# Antibody substitutions against a SnoaL-like domain-containing protein

The target is a SnoaL-like domain-containing protein from a Syntrophomonadaceae bacterium.

Target sequence: MGNEKRENLIIKLAMNFDNDLESKNLEKLPAYFSDDCQIELLGRTLKGREGIGEWLAWLFDNYDELRFVIINVIVKGNILFEEYAFSAVTSDGTKIQSRQAEVIEFDQCNKIRNLRLYFDRIDFAGNLLQHSVSKQEAATIK

Starting antibody Fv, numbered sequentially along each chain: VH: EVQLQQSGAELVKPGASVKLSCTASGFNFEMGSYHWVKQRPEKGLEWIGRISHLPLSTKYDPKFQDKATITADTSSNTAYLQLSSLTSEDTAVYYCAGREFTPFRYWGQGTTLTVSS VL: DIQMTQSPASLSASVGETVTITCRASGNIKWFLAWYQQKQGKSPQLLVYNAKRLKDGVPSRFSGSGSGTQYSLKINSLQPEDFGSYYCQHTLITPFTFGGGTKLEIK

Here is the predicted structure of the unmutated complex.
């Protein structure tokens, strides 16, 4: 199979993965990942099936609505780089917007072996005043 | 190692309010959440609600929505549970618990609240 | 809201016996289920998370199983330190409700 055909398939898989995240499709989401997968965010590494479960539970506990608008996608070989505009509604109804990047490494079976997520933590600090959280907490997030 | 230290026992009169505290060491509040759990002997464990940091948000069991207010102070690594309009039904042990991706991995020692006329 | 039905409410068993505690959810919680042990006068302690995963340090005589709406905690070869109360909890969608509990008493 040529690299161009595989790269087009990888783009399609990433788009389907984002759609299943937006719909909270817990039945399909684990099937995108290899058994030995890793998810890396905020200085943490979550591994395997239990890591996927922890990541999804965290994501869906914090966001009632989420949406990904793709800005750039670059694929070389088995590695996808994606830049997107993330928007979400938190569990208390506050709207969040964040420009994010992710790097996805696929295995030979086109399963996600590694997913690395990059974003600015300050994008999520905007609702601190609404919850009577001190301004010191907002200042120390940086 | 994570430790959760809760405030001391409280004896209060009906109609009053109380604010319980839970101070953590070693807990990463940024990606985690504080949870409050009520225990009466005949009712078992009852989840009250939680507060998370990123994003900052609270959620409550609907039956505690008008009873409980959960807040946090990240600079002191402390979560609070305020209970209002106390009745004898609020007499219980109250636990704080920490969730850092897994279910409630860390638990405080509990705070006994007695509401007595 | 998802309700957790735990059975039995109480259970008497001898050291060396094997016991099973069950928990049924009113809706599909997939594998988002935890088991806790609570000894008299102590706070609850996590035993099992994600239905089947033992917390580090938990003896291998404990095992969790189940999927969908039906879950079990099995304790093989009961030891004196295993008596106390056991609770299940789902952790997928708030409220994160607990089962009613099972009091395990040693005969």

All structures and outcomes here are computed predictions, and none has been measured in the laboratory.

## Trial 1: heavy-chain S52->N/T102->G

The heavy-chain S52->N/T102->G variant is predicted to bind more strongly than the starting design. In CDR-H2, asparagine keeps serine's hydrogen bond to target N62, while in CDR-H3, glycine, like threonine, only grazes target E54.

The pose shifts, however. Light-chain N50 now meets target E50 and hydrogen-bonds to E54, while heavy-chain K59 loses its salt bridge to target D64. The gain may come from this reseating, and cannot be assigned to either substitution. The pair becomes the template, the design on which later trials build.

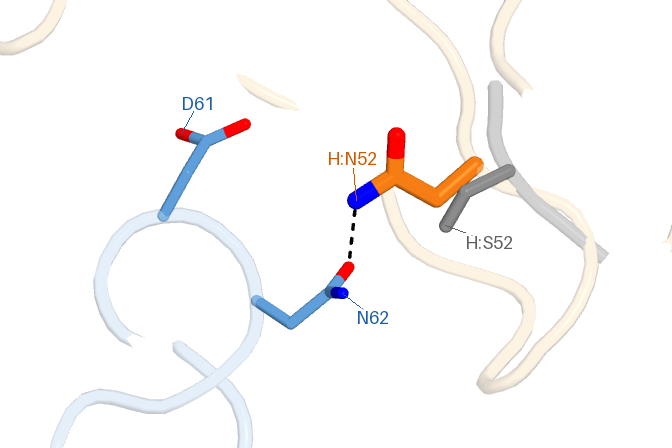
Heavy-chain S52->N beside target D61 and N62, with the old side chain gray, the new one orange and target residues blue. Each close-up shows one of several predicted models, with close polar atoms joined by dashes; some don't hold up in repeat predictions, and the text doesn't count them.

## Trial 2: heavy-chain M31->F/N52->Y

Carrying heavy-chain M31->F/N52->Y, the antibody is expected to bind better than the template. In CDR-H1, M31 rests against target L42; phenylalanine also reaches W58, F119, R121 and F124, and its backbone hydrogen-bonds to W58. Y52 gives up the hydrogen bond to target N62 for one to D61, and lies along W58, D61 and N62.

The rings plausibly help by burying more of this partly aromatic surface, though their shares are not separated. Both are carried forward.

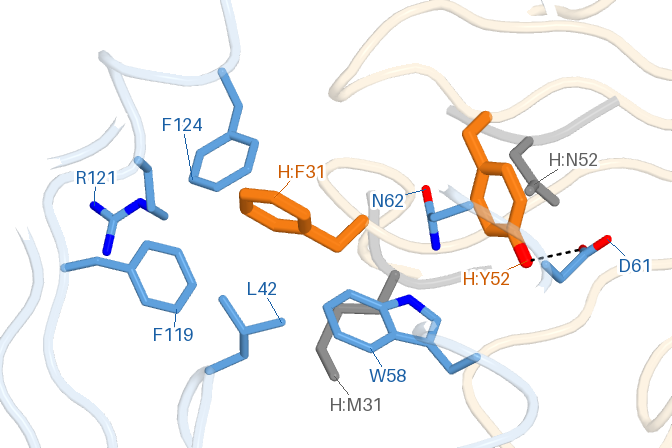
Heavy-chain M31->F/N52->Y with target L42, W58, D61, N62, F119, R121 and F124.

## Trial 3: heavy-chain F101->V

For heavy-chain F101->V, the predicted call is far worse. In the template, this CDR-H3 ring sits among target R44 and L46, on a strand, and E54 and W58, on a helix. With valine, the complex cannot be modelled reliably. Valine is hydrophobic too, but probably too short to span that space. F101 stays.

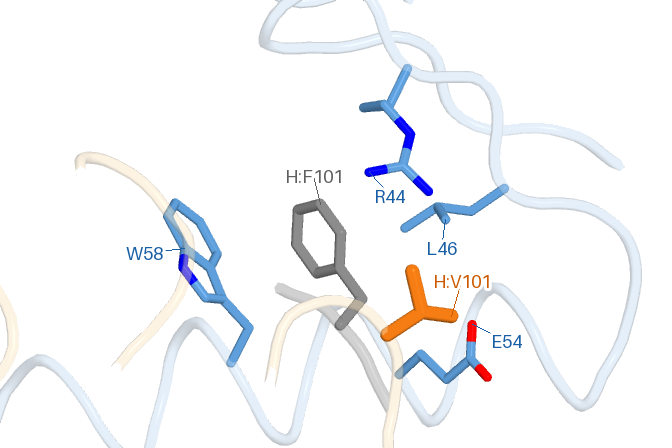
Heavy-chain F101->V laid onto the template's pose, with target R44, L46, E54 and W58.

## Trial 4: heavy-chain F101->Y

The short version for heavy-chain F101->Y is that predicted binding is much worse. Tyrosine retains the ring that lies against target L46 and W58, yet no trustworthy pose emerges. The added hydroxyl may lack room or a hydrogen-bonding partner. Taken with valine, this suggests a site selective for both size and polarity, and the template keeps phenylalanine.

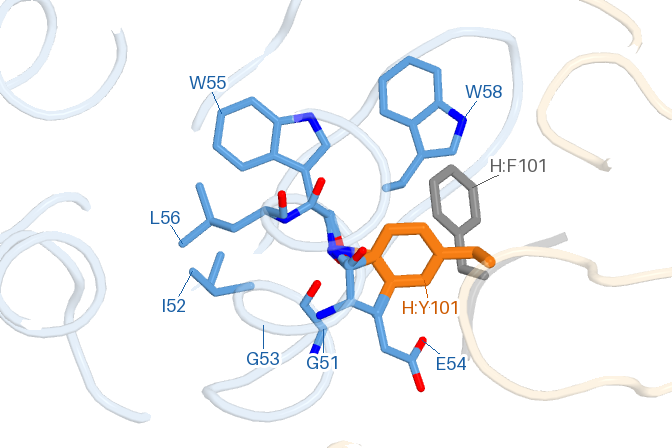
Heavy-chain F101->Y beside target G53, E54, W55 and W58.

## Trial 5: heavy-chain L54->I

In the heavy-chain L54->I variant, predicted recognition of the target is essentially unchanged. This CDR-H2 leucine touches target F124, A125 and L128; isoleucine keeps F124 and L128. Heavy-chain F31 meanwhile trades target R121 and F124 for L41 and R44. Either branched hydrophobic residue seems adequate against this helix, and L54 remains.

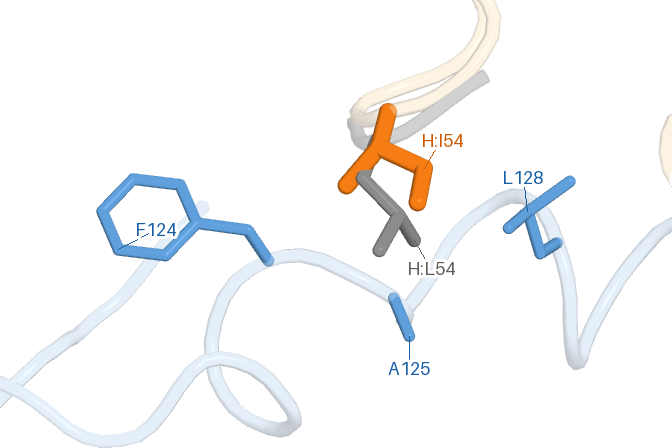
Heavy-chain L54->I with target F124, A125 and L128.

## Trial 6: heavy-chain Y52->I/P55->V

With heavy-chain Y52->I/P55->V, modelled binding drops sharply. Isoleucine touches only target N62, losing tyrosine's contacts with W58 and D61, including the hydrogen bond. P55 nestles against target Y63, T90 and I96, whereas valine meets T90 and L128.

Losing the aromatic ring, the proline's constraint on CDR-H2, or both could account for the drop. Neither substitution is kept.

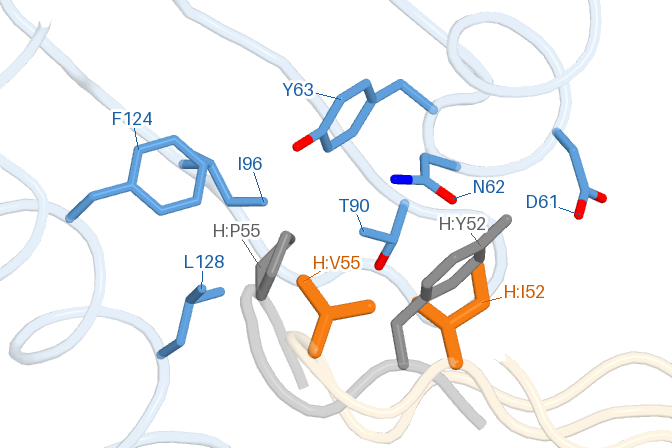
Heavy-chain Y52->I/P55->V with target D61, N62, Y63, T90, I96 and L128.

## Trial 7: light-chain K30->F

The light-chain K30->F variant is computed to bind more weakly than the template. This CDR-L1 lysine leans on L26 and forms a salt bridge with E27, both in a target loop. Phenylalanine touches both but cannot pair with the carboxylate. Charge complementarity appears to be worth more here than extra hydrophobic surface, and K30 stays.

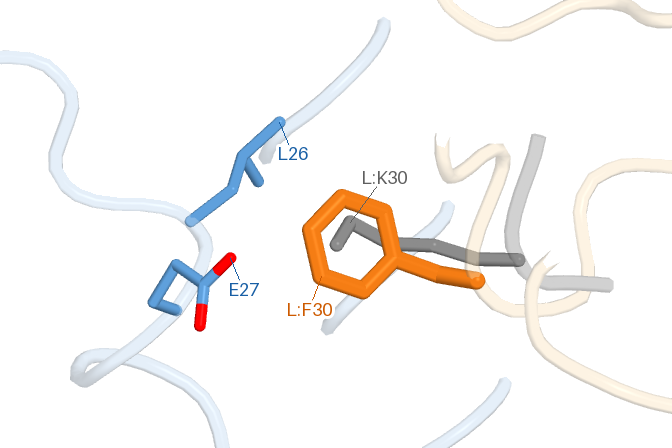
Light-chain K30->F with target L26 and E27.

## Trial 8: heavy-chain F31->E/L56->F

Carrying heavy-chain F31->E/L56->F, the antibody is predicted to bind far worse than the template. Glutamate abandons the ring's contacts with target L42, W58, F119 and F124, and only brushes R121. In CDR-H2, F56 preserves leucine's contacts with target L128 and H131 and makes a backbone hydrogen bond to N127.

Placing a charge against a largely nonpolar patch is the likelier problem, although the pair does not prove it. The template is unchanged.

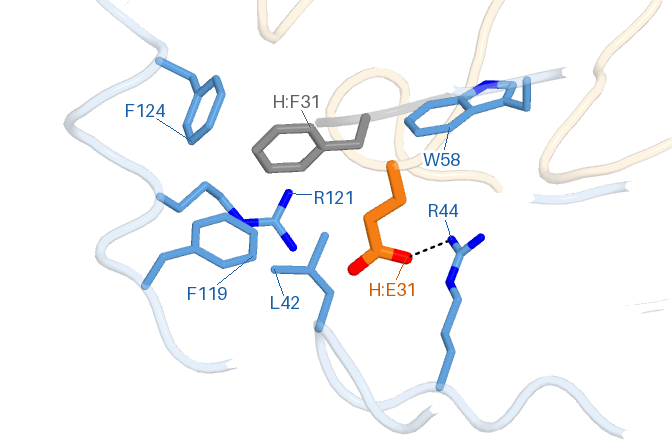
Heavy-chain F31->E with target L42, R44, W58, F119, R121 and F124.

## Trial 9: heavy-chain E100->D

For heavy-chain E100->D, the computed verdict is no real difference. Glutamate in CDR-H3 forms a salt bridge with target R44, and aspartate maintains it while sitting against the arginine. That long, flexible partner can presumably accommodate either acid. E100 is retained.

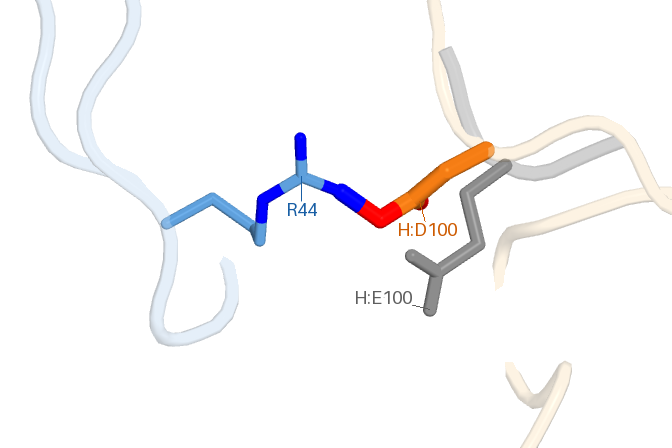
Heavy-chain E100->D with target R44.

## Trial 10: heavy-chain Y52->D

In short, heavy-chain Y52->D is expected to make binding much worse. Tyrosine covers target W58, D61 and N62, but with aspartate there is no dependable pose to inspect. Besides removing the ring, the substitution would put a carboxylate near target D61, so repulsion is a reasonable suspicion. Y52 stays.

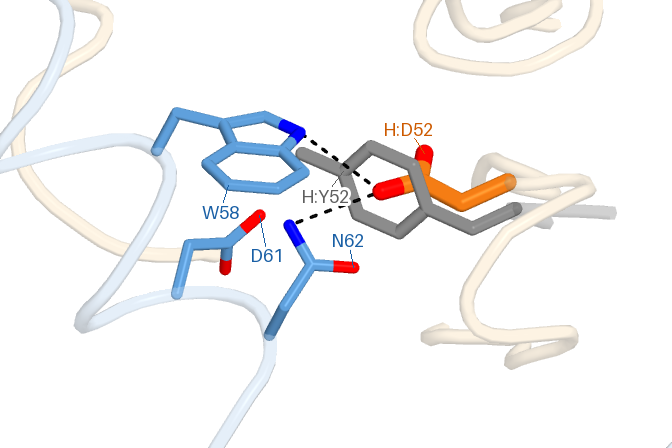
Heavy-chain Y52->D with target W58, D61 and N62.

## Trial 11: heavy-chain Y52->S

In the heavy-chain Y52->S variant, modelled recognition of the target is poorer. Serine, the starting residue here, scarcely reaches target N62 and loses W58 and D61. A new salt bridge from heavy-chain R105 to target E54 accompanies the loss of light-chain N50's hydrogen bond there.

This single substitution supports a contribution from tyrosine itself, which is kept. The penalty is milder than with aspartate, consistent with charge adding to the cost of losing the ring.

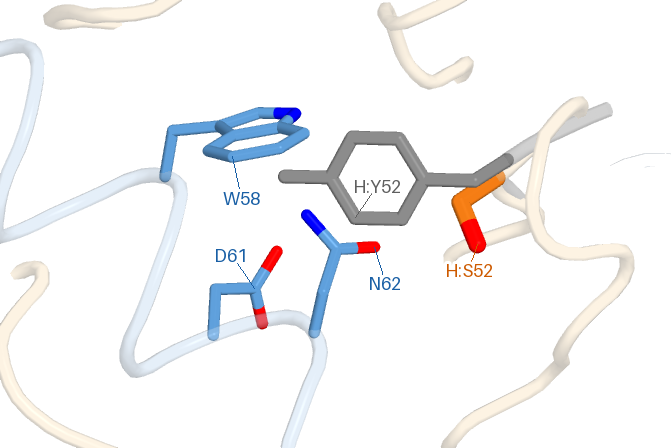
Heavy-chain Y52->S with target W58, D61 and N62.

## Trial 12: heavy-chain T58->V/F101->D

With heavy-chain T58->V/F101->D, predicted binding falls steeply, and no credible pose is found. In the template, T58 in CDR-H2 makes backbone hydrogen bonds with target S91 and D92, which valine could in principle preserve. Aspartate at 101 would replace a ring beside target L46 and W58 with a charge near E54.

The earlier substitutions at 101 make aspartate the main suspect, but valine's effect is unresolved. Both are dropped.

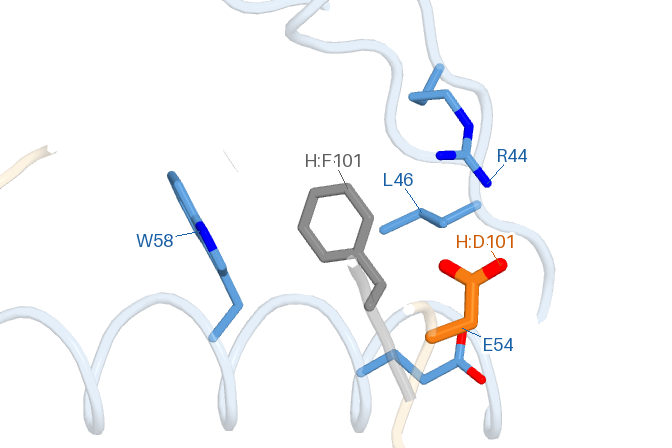
Heavy-chain F101->D laid onto the template's pose, with target R44, L46, E54 and W58.

## Trial 13: heavy-chain G102->P/light-chain F96->I

The heavy-chain G102->P/light-chain F96->I variant is expected to bind more weakly than the template. Glycine only skims target E54, while proline settles against G53. In CDR-L3, F96 lies against target D61, but isoleucine finds no consistent partner.

The pose also shifts, rearranging the contacts of heavy-chain F31. A stiffer CDR-H3 or the missing light-chain ring could be responsible, and neither change is adopted.

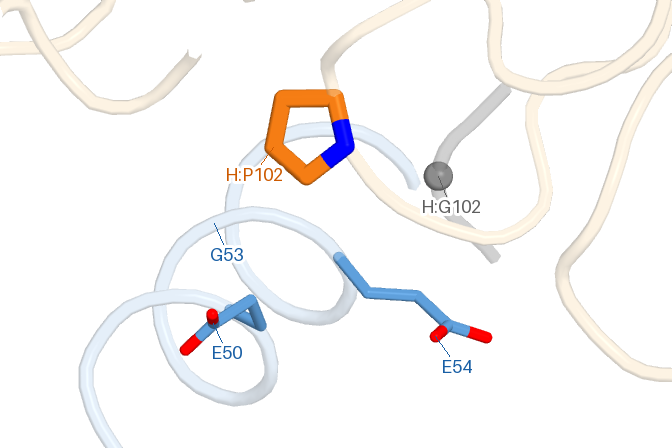
Heavy-chain G102->P with target E50, G53 and E54.

## Trial 14: light-chain T94->S

Carrying light-chain T94->S, the antibody is predicted to bind better than the template. This CDR-L3 threonine hardly reaches target D61, whereas serine hydrogen-bonds to it through both backbone and side chain. Removing the methyl group may allow a closer approach.

Heavy-chain R50 also gains a hydrogen bond to target S91. Heavy-chain F31 takes up target L41 and R44, relinquishing R121, F124 and its hydrogen bond to W58, so those particular contacts appear dispensable. This variant becomes the template.

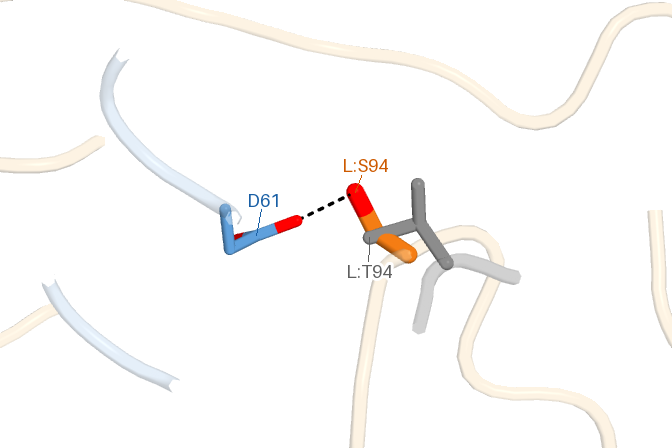
Light-chain T94->S with target D61.

## Trial 15: heavy-chain P55->L/light-chain I93->N

For heavy-chain P55->L/light-chain I93->N, the predicted call is worse. Leucine keeps proline's contacts with target Y63, I96 and F124 but loses T90. In CDR-L3, I93 rests against target F60 and D61, whereas asparagine only glances off D61.

Heavy-chain Y52 also loses its hold on target D61, though heavy-chain K59 gains a salt bridge there. Reduced nonpolar contact or a disturbed CDR-H2 might explain the decline. The template stands.

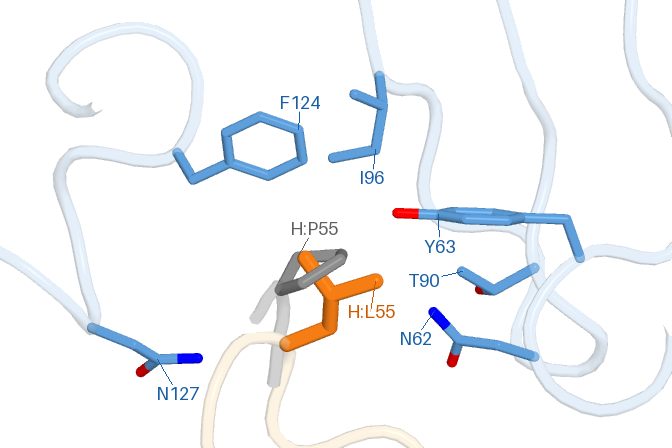
Heavy-chain P55->L with target N62, Y63, T90, I96 and F124.

## Trial 16: heavy-chain F31->P/light-chain N50->L

The upshot of heavy-chain F31->P/light-chain N50->L is that binding is predicted to weaken. Proline retains target L42 and gains W58, including a backbone hydrogen bond, but loses L41 and R44. In CDR-L2, leucine touches target E50 and cannot reproduce asparagine's hydrogen bond to E54.

A smaller side chain at 31 and a nonpolar one beside acidic residues are both plausible costs. Neither is carried forward.

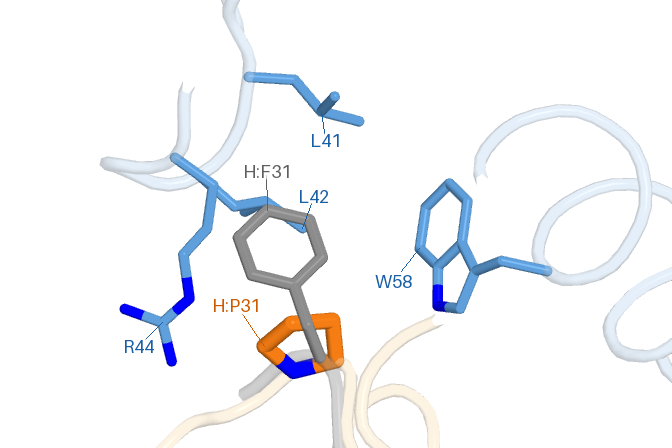
Heavy-chain F31->P with target L41, L42, R44 and W58.

## The resulting design

The best design overall comes from trial 14 and differs from the start by heavy-chain M31->F/S52->Y/T102->G and light-chain T94->S. It is predicted to bind far better than the starting antibody, with a confidently modelled interface.

Final sequence: VH: EVQLQQSGAELVKPGASVKLSCTASGFNFEFGSYHWVKQRPEKGLEWIGRIYHLPLSTKYDPKFQDKATITADTSSNTAYLQLSSLTSEDTAVYYCAGREFGPFRYWGQGTTLTVSS VL: DIQMTQSPASLSASVGETVTITCRASGNIKWFLAWYQQKQGKSPQLLVYNAKRLKDGVPSRFSGSGSGTQYSLKINSLQPEDFGSYYCQHTLISPFTFGGGTKLEIK

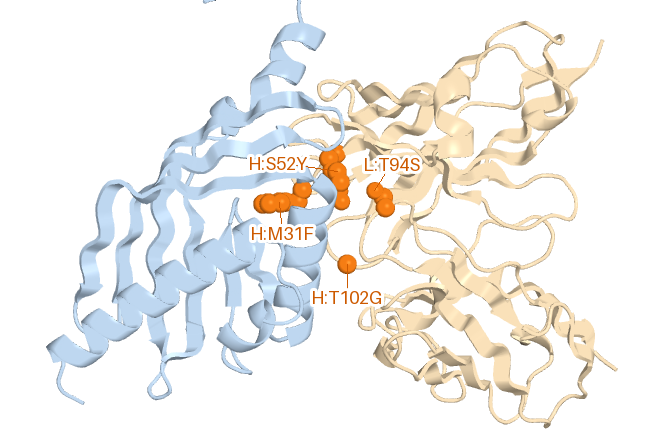
The whole final complex, with the target pale blue, the antibody pale orange and side chains that differ from the start as orange spheres.

## What this target wants from a binder

The predictions favor aromatic side chains around the target helix bearing W58 and D61. The clearest cases are heavy-chain F101, against target L46, W55 and W58, and heavy-chain Y52, which combines ring contact with a hydrogen bond to D61. Heavy-chain F31, over target L41, L42 and R44, is also favored, though it only ever changes alongside another residue.

Polar partners count too. The models favor a small hydroxyl side chain at light-chain 94 for target D61, which also pairs with heavy-chain R50, and lysine at light-chain 30 for target E27. Either acid serves at heavy-chain 100 opposite target R44, as does leucine or isoleucine at heavy-chain 54 against F124.

The predictions argue against shrinking or hydroxylating heavy-chain F101, placing serine or aspartate at heavy-chain 52, and trading the light-chain K30 salt bridge for a ring. On the weaker evidence of paired substitutions, they also favor avoiding acids at heavy-chain 31 and 101, and keeping heavy-chain P55 and G102 and light-chain N50, I93 and F96.